Substitutions in a nanobody designed against a cyclophilin TM1367-like protein

The target was the cyclophilin TM1367-like domain-containing protein from a Thermoproteota archaeon.

Target sequence: MWGLVESVESYLVEVVMPSGKADIEIKRHLSPLTAERLYRNLPKRALVVRDGPKVYLFVEMTSKLEKGRRELRRGEVAFVPSKEALLIALKRMRLPSPVLLLGRVVSGLEVFESAATGQTAHVRRKDEP

Starting nanobody, numbered sequentially along the chain: QVQLVESGGGLVQAGGSLRLSCAASGSSIRGYLIGWYRQAPGKQREVVATSEDVDNLNYADSVKGRFTISRDNDKNTVDLQMNNLKPEDTADYYCRAILLSGSDDLPSYWGQGTQVTVSS

Computed backbone of the complex, before any changes:
């Protein structure tokens, strides 16, 4: 029994927006290098930029090369290397360049629907009991 | 491609004023979100003020009422007027340009920074 532990490497990240709080689950296996770097660099104050169904949180973090993807589903969260930003997808979308999938919003997705350019988001680790 | 050059930094007494200027070249700043950021020693870089357009301006709570960002699309500049300066405003100040729409592949652009020191 002790040797049969499923690898559960998820990080919980809280995003505090002017409208409320949201929780993001980052699944480390999706983009391991980027996920680890993000979590180590928290907390961050991030500029919010809204572009229709895209909400960017500018965490200002470099990334290493990792395999990306060009499609996101509603509620998925990815890292965009060229902008050094997290992207929260409010709708299913196809992107012109690959992004590094990190995970998804697990609560409070509606908080990002009121996001507006120029706001500040506070991105921080969510403690586990 | 946008190149950004900050100017106007220096040493100022607490309660004084400085005006920083961000001059852009290589491309028009129209369509870019322009932000002023600062980084104090030992701290993370933080956004201070942003200009999405001439009339769409935002400020960090710590500078609201004291700092004014202004954009001149014809001169291709974005200025930061800093009044009633405090020692905690001491930092390197950076200008940043973020393309609001169009190609998502274009990186954001940073200036090299200008130092502001506020002495008591």
């Amino acid at each position: 029994m002790w040797g049969l532990v499923e690898s559960v490497e998820s990080y919980l990240v809280e995003v505090v927006m002017p409208s409320g709080k949201a929780d993001i689950e980052i699944k480390r296996h999706l983009s391991p290098l980027t996920a680890e770097r993000l979590y180590r660099n928290l907390p961050k104050r991030a500029l919010v930029v809204r572009d229709g169904p895209k909400v960017y949180l500018f965490v200002e973090m470099t990334s290493k090369l990792e395999k990306g993807r060009r499609e996101l589903r509603r509620g998925e969260v990815a890292f965009v290397p060229s902008k050094e930003a997290l992207l929260i997808a409010l709708k299913r979308m196809r992107l012109p360049s690959p992004v590094l999938l990190l995970g998804r919003v697990v609560s409070g997705l509606e908080v990002f629907e009121s996001a507006a350019t120029g706001q500040t988001a506070h991105v921080r680790r969510k403690d586990e009991p | 491609q946008v190149q950004l050059v900050e100017s106007g930094g220096g040493l100022v007494q607490a309660g004084g004023s400085l005006r920083l200027s961000c001059a852009a070249s290589g491309s028009s700043i129209r369509g870019y979100l322009i932000g002023w950021y600062r980084q104090a020693p030992g701290k993370q870089r933080e956004v201070v003020a942003t200009s999405e357009d001439v009339d769409n301006l935002n400020y960090a709570d710590s500078v609201k009422g004291r700092f004014t960002i202004s954009r001149d699309n014809d001169k291709n500049t974005v200025d930061l007027q800093m009044n009633n300066l405090k020692p905690e405003d001491t930092a390197d100040y950076y200008c940043r340009a973020i393309l609001l729409s169009g190609s998502d592949d274009l990186p954001s652009y940073w200036g090299q920074g200008t130092q502001v020191t506020v002495s008591s």

None of these binders was made or assayed, and all structures and outcomes are computed predictions.

The first mutant combined Glu52Pro and Asn58Lys in CDR2 with Pro107Asn in CDR3. Glu52 had rested against target Thr117 and Asn58 against target Gly118, while Pro107 grazed target Ser82. The modelled interaction got weaker, and no reliable binding geometry emerged. Proline may have distorted CDR2, but the substitutions could not be judged separately.

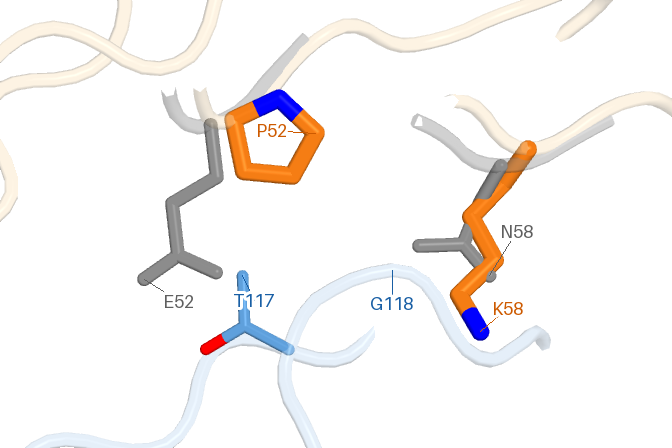
Asn58Lys and Glu52Pro near target Thr117 and Gly118, with old side chains gray, new ones orange and target residues blue. The close-ups each come from a single predicted structure, whose polar contacts are dashed; the text goes by what most predictions agree on, which may be fewer bonds.

Leu33Met in CDR1 came next, paired with Thr50Asn in CDR2. Both original residues lay against target Leu47, and Leu33 also reached target Thr117. This was a much poorer predicted binder than the starting design, with an uncertain placement. A more flexible methionine and a more polar asparagine may have covered the hydrophobic leucine less well.

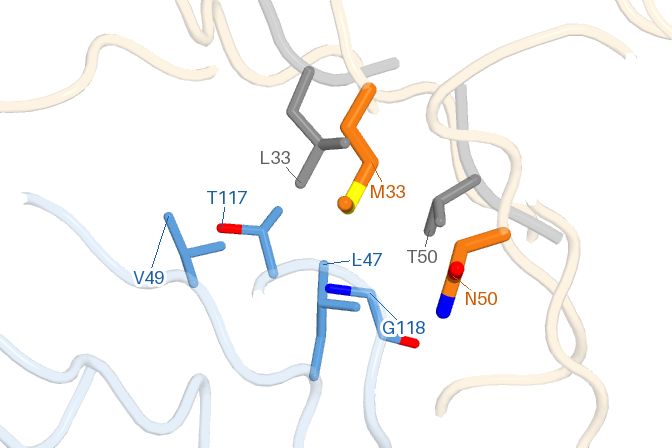
Leu33Met and Thr50Asn with target Leu47, Val49, Thr117 and Gly118.

Leu100Glu changed a CDR3 residue that only brushed target Val49 and Asp51. The substitution was predicted to be strongly deleterious. No dependable pose was obtained, but a carboxylate would plausibly be unwelcome between a nonpolar valine and another acid.

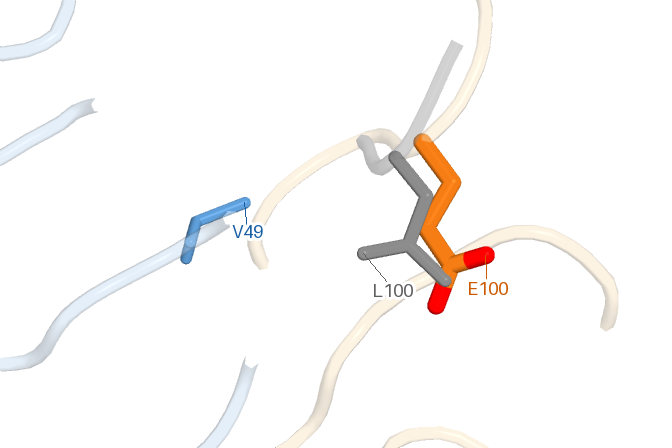
Leu100Glu near target Val49, with the mutant superimposed on the earlier pose.

Arg96Leu, Asp104Tyr and Asp105Glu altered CDR3 together. Arg96 had lain against target Phe58 and formed a salt bridge with target Glu60. Asp104 had paired with target Lys54, made a backbone hydrogen bond with target Ser82 and touched target Pro96, although it sat near the like charge of target Asp51. Asp105 had hydrogen-bonded to target Ser97. The mutant scored far below the start in the predictions and could not be placed reliably. Losing the salt bridges was one possible cause.

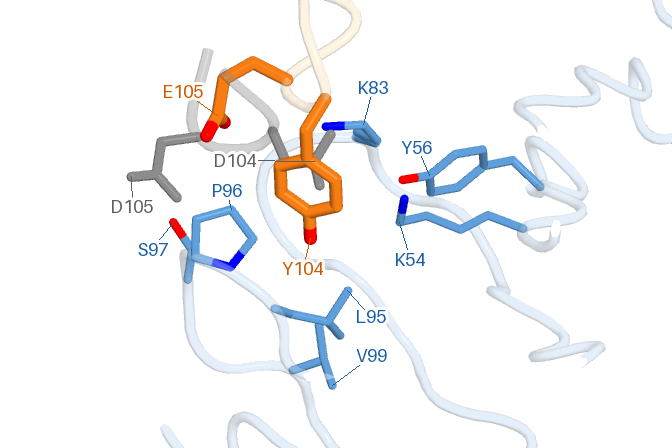
Asp104Tyr and Asp105Glu with target residues including Lys54, Tyr56, Pro96 and Ser97.

Another mutant carried Asn58Gln, Ile98Tyr and Ser101Arg. Asn58 had contacted target Gly118, while in CDR3 Ile98 sat against target Phe58 and Ser101 skimmed target Asp51. The combination was predicted to be damaging, and its pose was unresolved. Each replacement was larger, so crowding may have contributed.

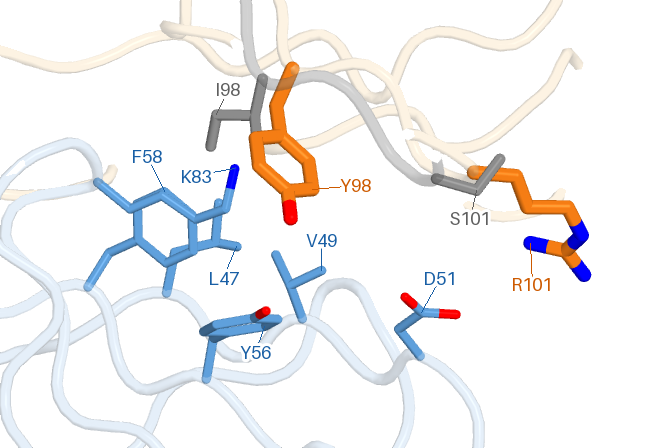
Ile98Tyr and Ser101Arg with target residues including Val49, Asp51 and Phe58.

Arg96Glu and Asp104Lys reversed the charges that had paired with target Glu60 and Lys54, respectively, and Pro107Val replaced the proline near target Ser82. The modelled interaction became much weaker, with no trustworthy pose. In the original arrangement, both salt bridges would have become like-charge pairs, a likely source of repulsion.

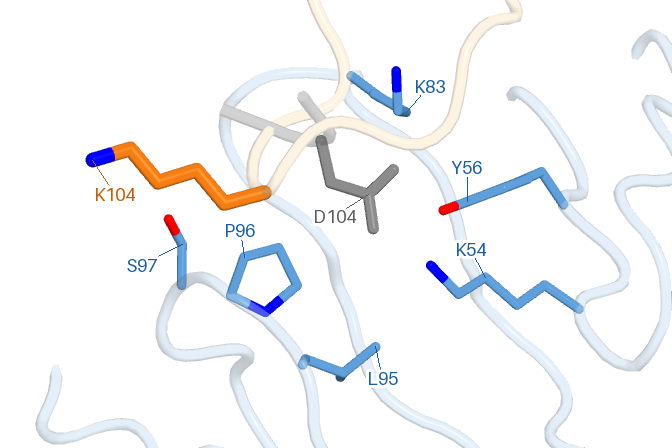
Asp104Lys near target Lys54, Tyr56 and Pro96, with the mutant superimposed on the earlier pose.

Asp105Ser, made alone, shortened the side chain that hydrogen-bonded to target Ser97. It was predicted to be neutral, and the starting design remained the running best. Ser105 made only glancing contact with target Ser82 and Ser97, suggesting that the original hydrogen bond contributed little.

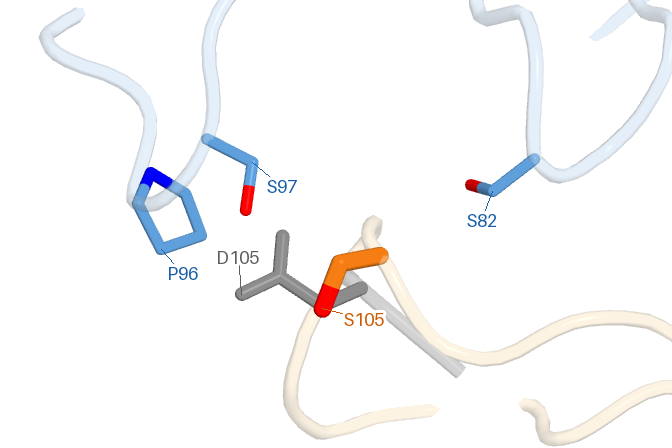
Asp105Ser with target Ser82, Pro96 and Ser97.

Arg96Tyr and Pro107Leu replaced the arginine that engaged target Phe58 and Glu60 and the proline at the edge of target Ser82. The result was a far poorer predicted binder without a settled pose. Tyrosine could not preserve the salt bridge, and every replacement of Arg96 had fared badly. That suggested a need for its charge, although it was never changed alone.

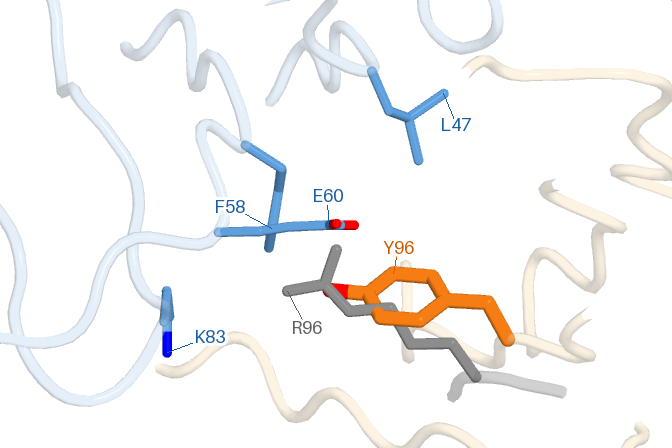
Arg96Tyr with target Leu47, Phe58, Glu60 and Lys83.

Glu52Arg reversed the charge of the residue lying against target Thr117. Predicted to be tolerated, it scored about level with the running best and was not kept. Arg52 only brushed the threonine, and binder Leu33 lost its contact there. The acid at position 52 appeared dispensable.

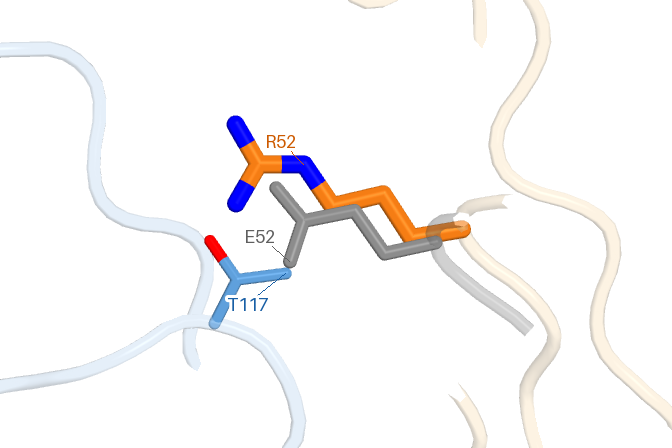
Glu52Arg beside target Thr117.

Ile98Leu and Asp105Asn were conservative substitutions at the contacts with target Phe58 and Ser97, respectively. Together they were predicted to be deleterious, and the binding geometry was uncertain. Because serine had been tolerated at 105, suspicion fell on the altered branching at 98, though an effect of the asparagine was not excluded.

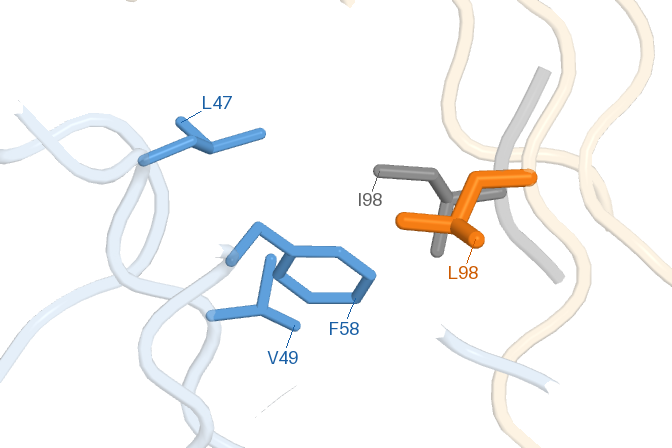
Ile98Leu with target Leu47, Val49 and Phe58.

The same positions changed in a mutant with Ile98Val, Asp105Tyr and Leu106Lys. Leu106, also in CDR3, had lightly touched target Ser82 and Lys83. This mutant scored below the running best in the predictions and lacked a convincing pose. Valine may have covered target Phe58 less fully, or the new lysine may have been repelled by target Lys83.

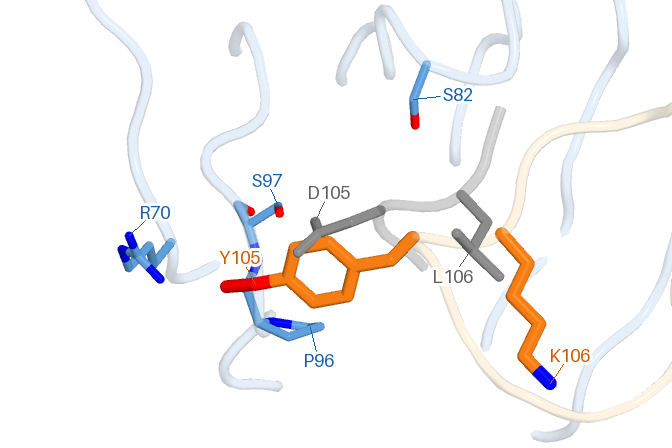
Asp105Tyr and Leu106Lys with target Arg70, Ser82, Pro96 and Ser97.

Leu99Asp was then combined with Asp104Trp. In CDR3, Leu99 had grazed target Lys83, and Asp104 had formed the salt bridge with target Lys54, close to target Asp51. The modelled interaction got much stronger, and this mutant became the running best. Asp99 made no lasting contact, whereas Trp104 nestled among target Lys54, Val80, Leu87, Leu95, Pro96, Ser97 and Val99. It also formed a hydrogen bond with target Ser97 and a backbone hydrogen bond with target Lys83.

Elsewhere, binder Gln44 and Thr50 gained hydrogen bonds to the backbone of target Asn41 and Gly118, respectively, and binder Leu106 met target Tyr56. Binder Arg96 lost contact with target Phe58, and Asp105 lost its hydrogen bond. The gain probably came from burying the large indole ring in a mostly hydrophobic pocket that aspartate could not fill. The earlier tyrosine at 104 had been accompanied by loss of Arg96, so it was no clean test of an aromatic ring.

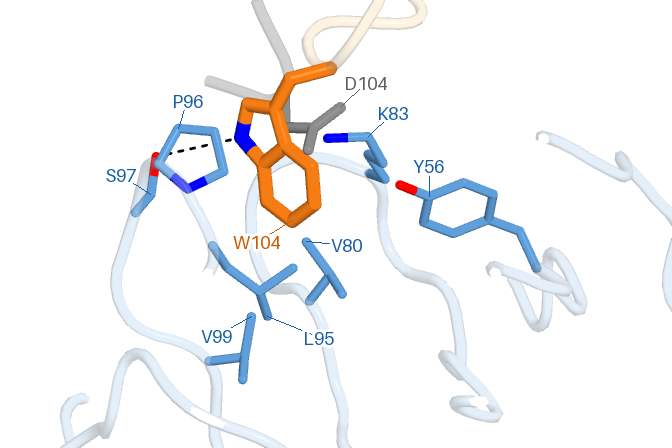
Asp104Trp with target Tyr56, Val80, Lys83, Leu95, Pro96, Ser97 and Val99.

On this background, Glu52Lys changed the residue resting on target Thr117. It was predicted to be beneficial and was carried forward. Lys52 kept that contact, binder Leu100 also reached the threonine, and binder Val47 and Ala60 settled against target Arg45. A small shift in seating may have helped. Positive charge alone was a doubtful explanation, since arginine had been neutral, albeit before Trp104 was present.

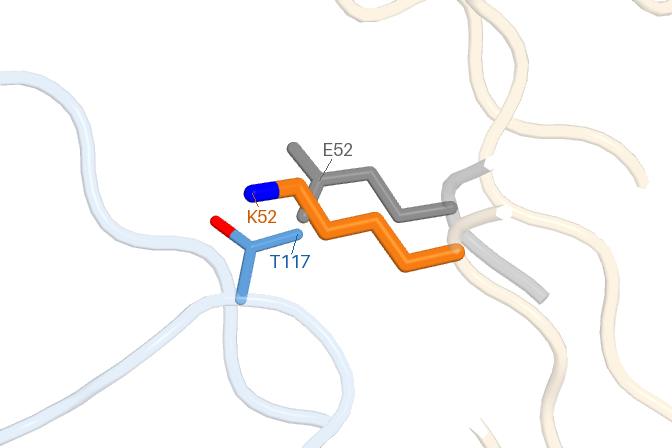
Glu52Lys beside target Thr117.

Arg30Gly in CDR1 was introduced with Asp99Leu and Ser101Thr in CDR3. None of the outgoing residues had a persistent target contact. The mutant was a better predicted binder and became the running best. The new residues made no lasting contacts either, but binder Trp104 gained target Tyr56 and framework Trp110 reached target Glu60, while binder Leu106 lost a contact with target Val49. The effect may have been indirect, through loop shape. Restoring Leu99 did suggest that Asp99 had been unnecessary for the earlier gain.

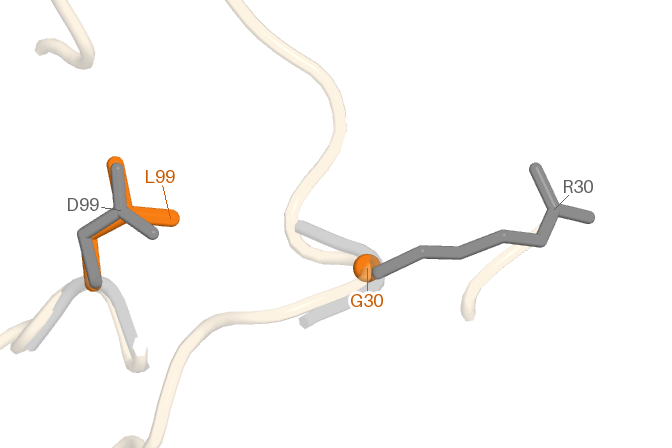
Arg30Gly and Asp99Leu, with no target residue near enough to be drawn.

Ser103Asp and Trp104Asp replaced a CDR3 serine that brushed target Asp51 and the tryptophan in the pocket. The pair was predicted to be severely damaging and was not kept. Asp103 only skimmed target Lys83, Pro96 and Ser97. Asp104 regained the salt bridge with target Lys54 and the backbone hydrogen bond with target Ser82, and hydrogen-bonded to target Tyr56, but the hydrophobic packing vanished. Binder Arg96 returned to target Phe58, while binder Thr50, Ala60 and Leu106 lost contacts. Polar bonds apparently could not compensate for an emptied pocket, though Asp103 may have added to the loss.

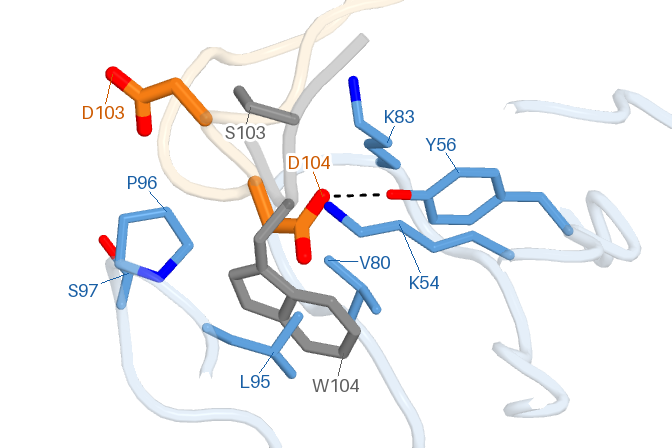
Trp104Asp and Ser103Asp near target Lys54, Tyr56, Val80 and Leu95, with the previous binder superimposed on the new pose.

The best design overall carried Arg30Gly, Glu52Lys, Ser101Thr and Asp104Trp. It was a far better predicted binder than the start, with a confidently modelled interface.

Its sequence was: QVQLVESGGGLVQAGGSLRLSCAASGSSIGGYLIGWYRQAPGKQREVVATSKDVDNLNYADSVKGRFTISRDNDKNTVDLQMNNLKPEDTADYYCRAILLTGSWDLPSYWGQGTQVTVSS

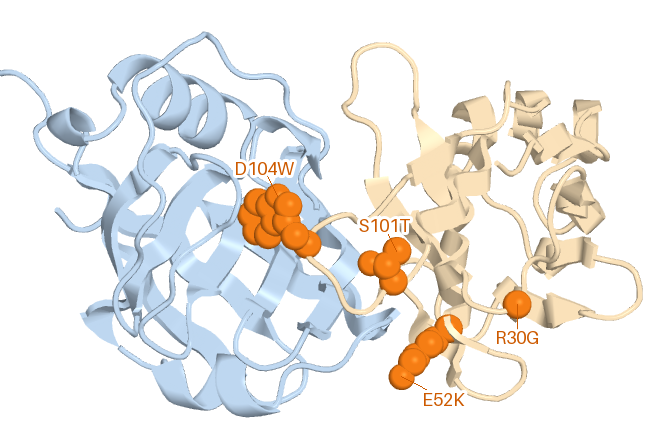
The final complex, with the target pale blue, the binder pale orange and side chains that differ from the start as orange spheres.

Above all, the predictions favored tryptophan at binder position 104, filling the target pocket lined by Tyr56, Val80, Leu87, Leu95, Pro96 and Val99. They also supported keeping Arg96 opposite target Glu60, Ile98 against target Phe58, and Leu33 and Thr50 over target Leu47, although these positions were only changed in combinations. Nonpolar Leu100 suited target Val49, lysine was preferred to glutamate at 52 beside target Thr117, and position 105 accepted serine in the starting design. The changes to avoid were an acid at 100, loss of the positive charge at 96, and a small charged residue in place of the pocket-filling tryptophan.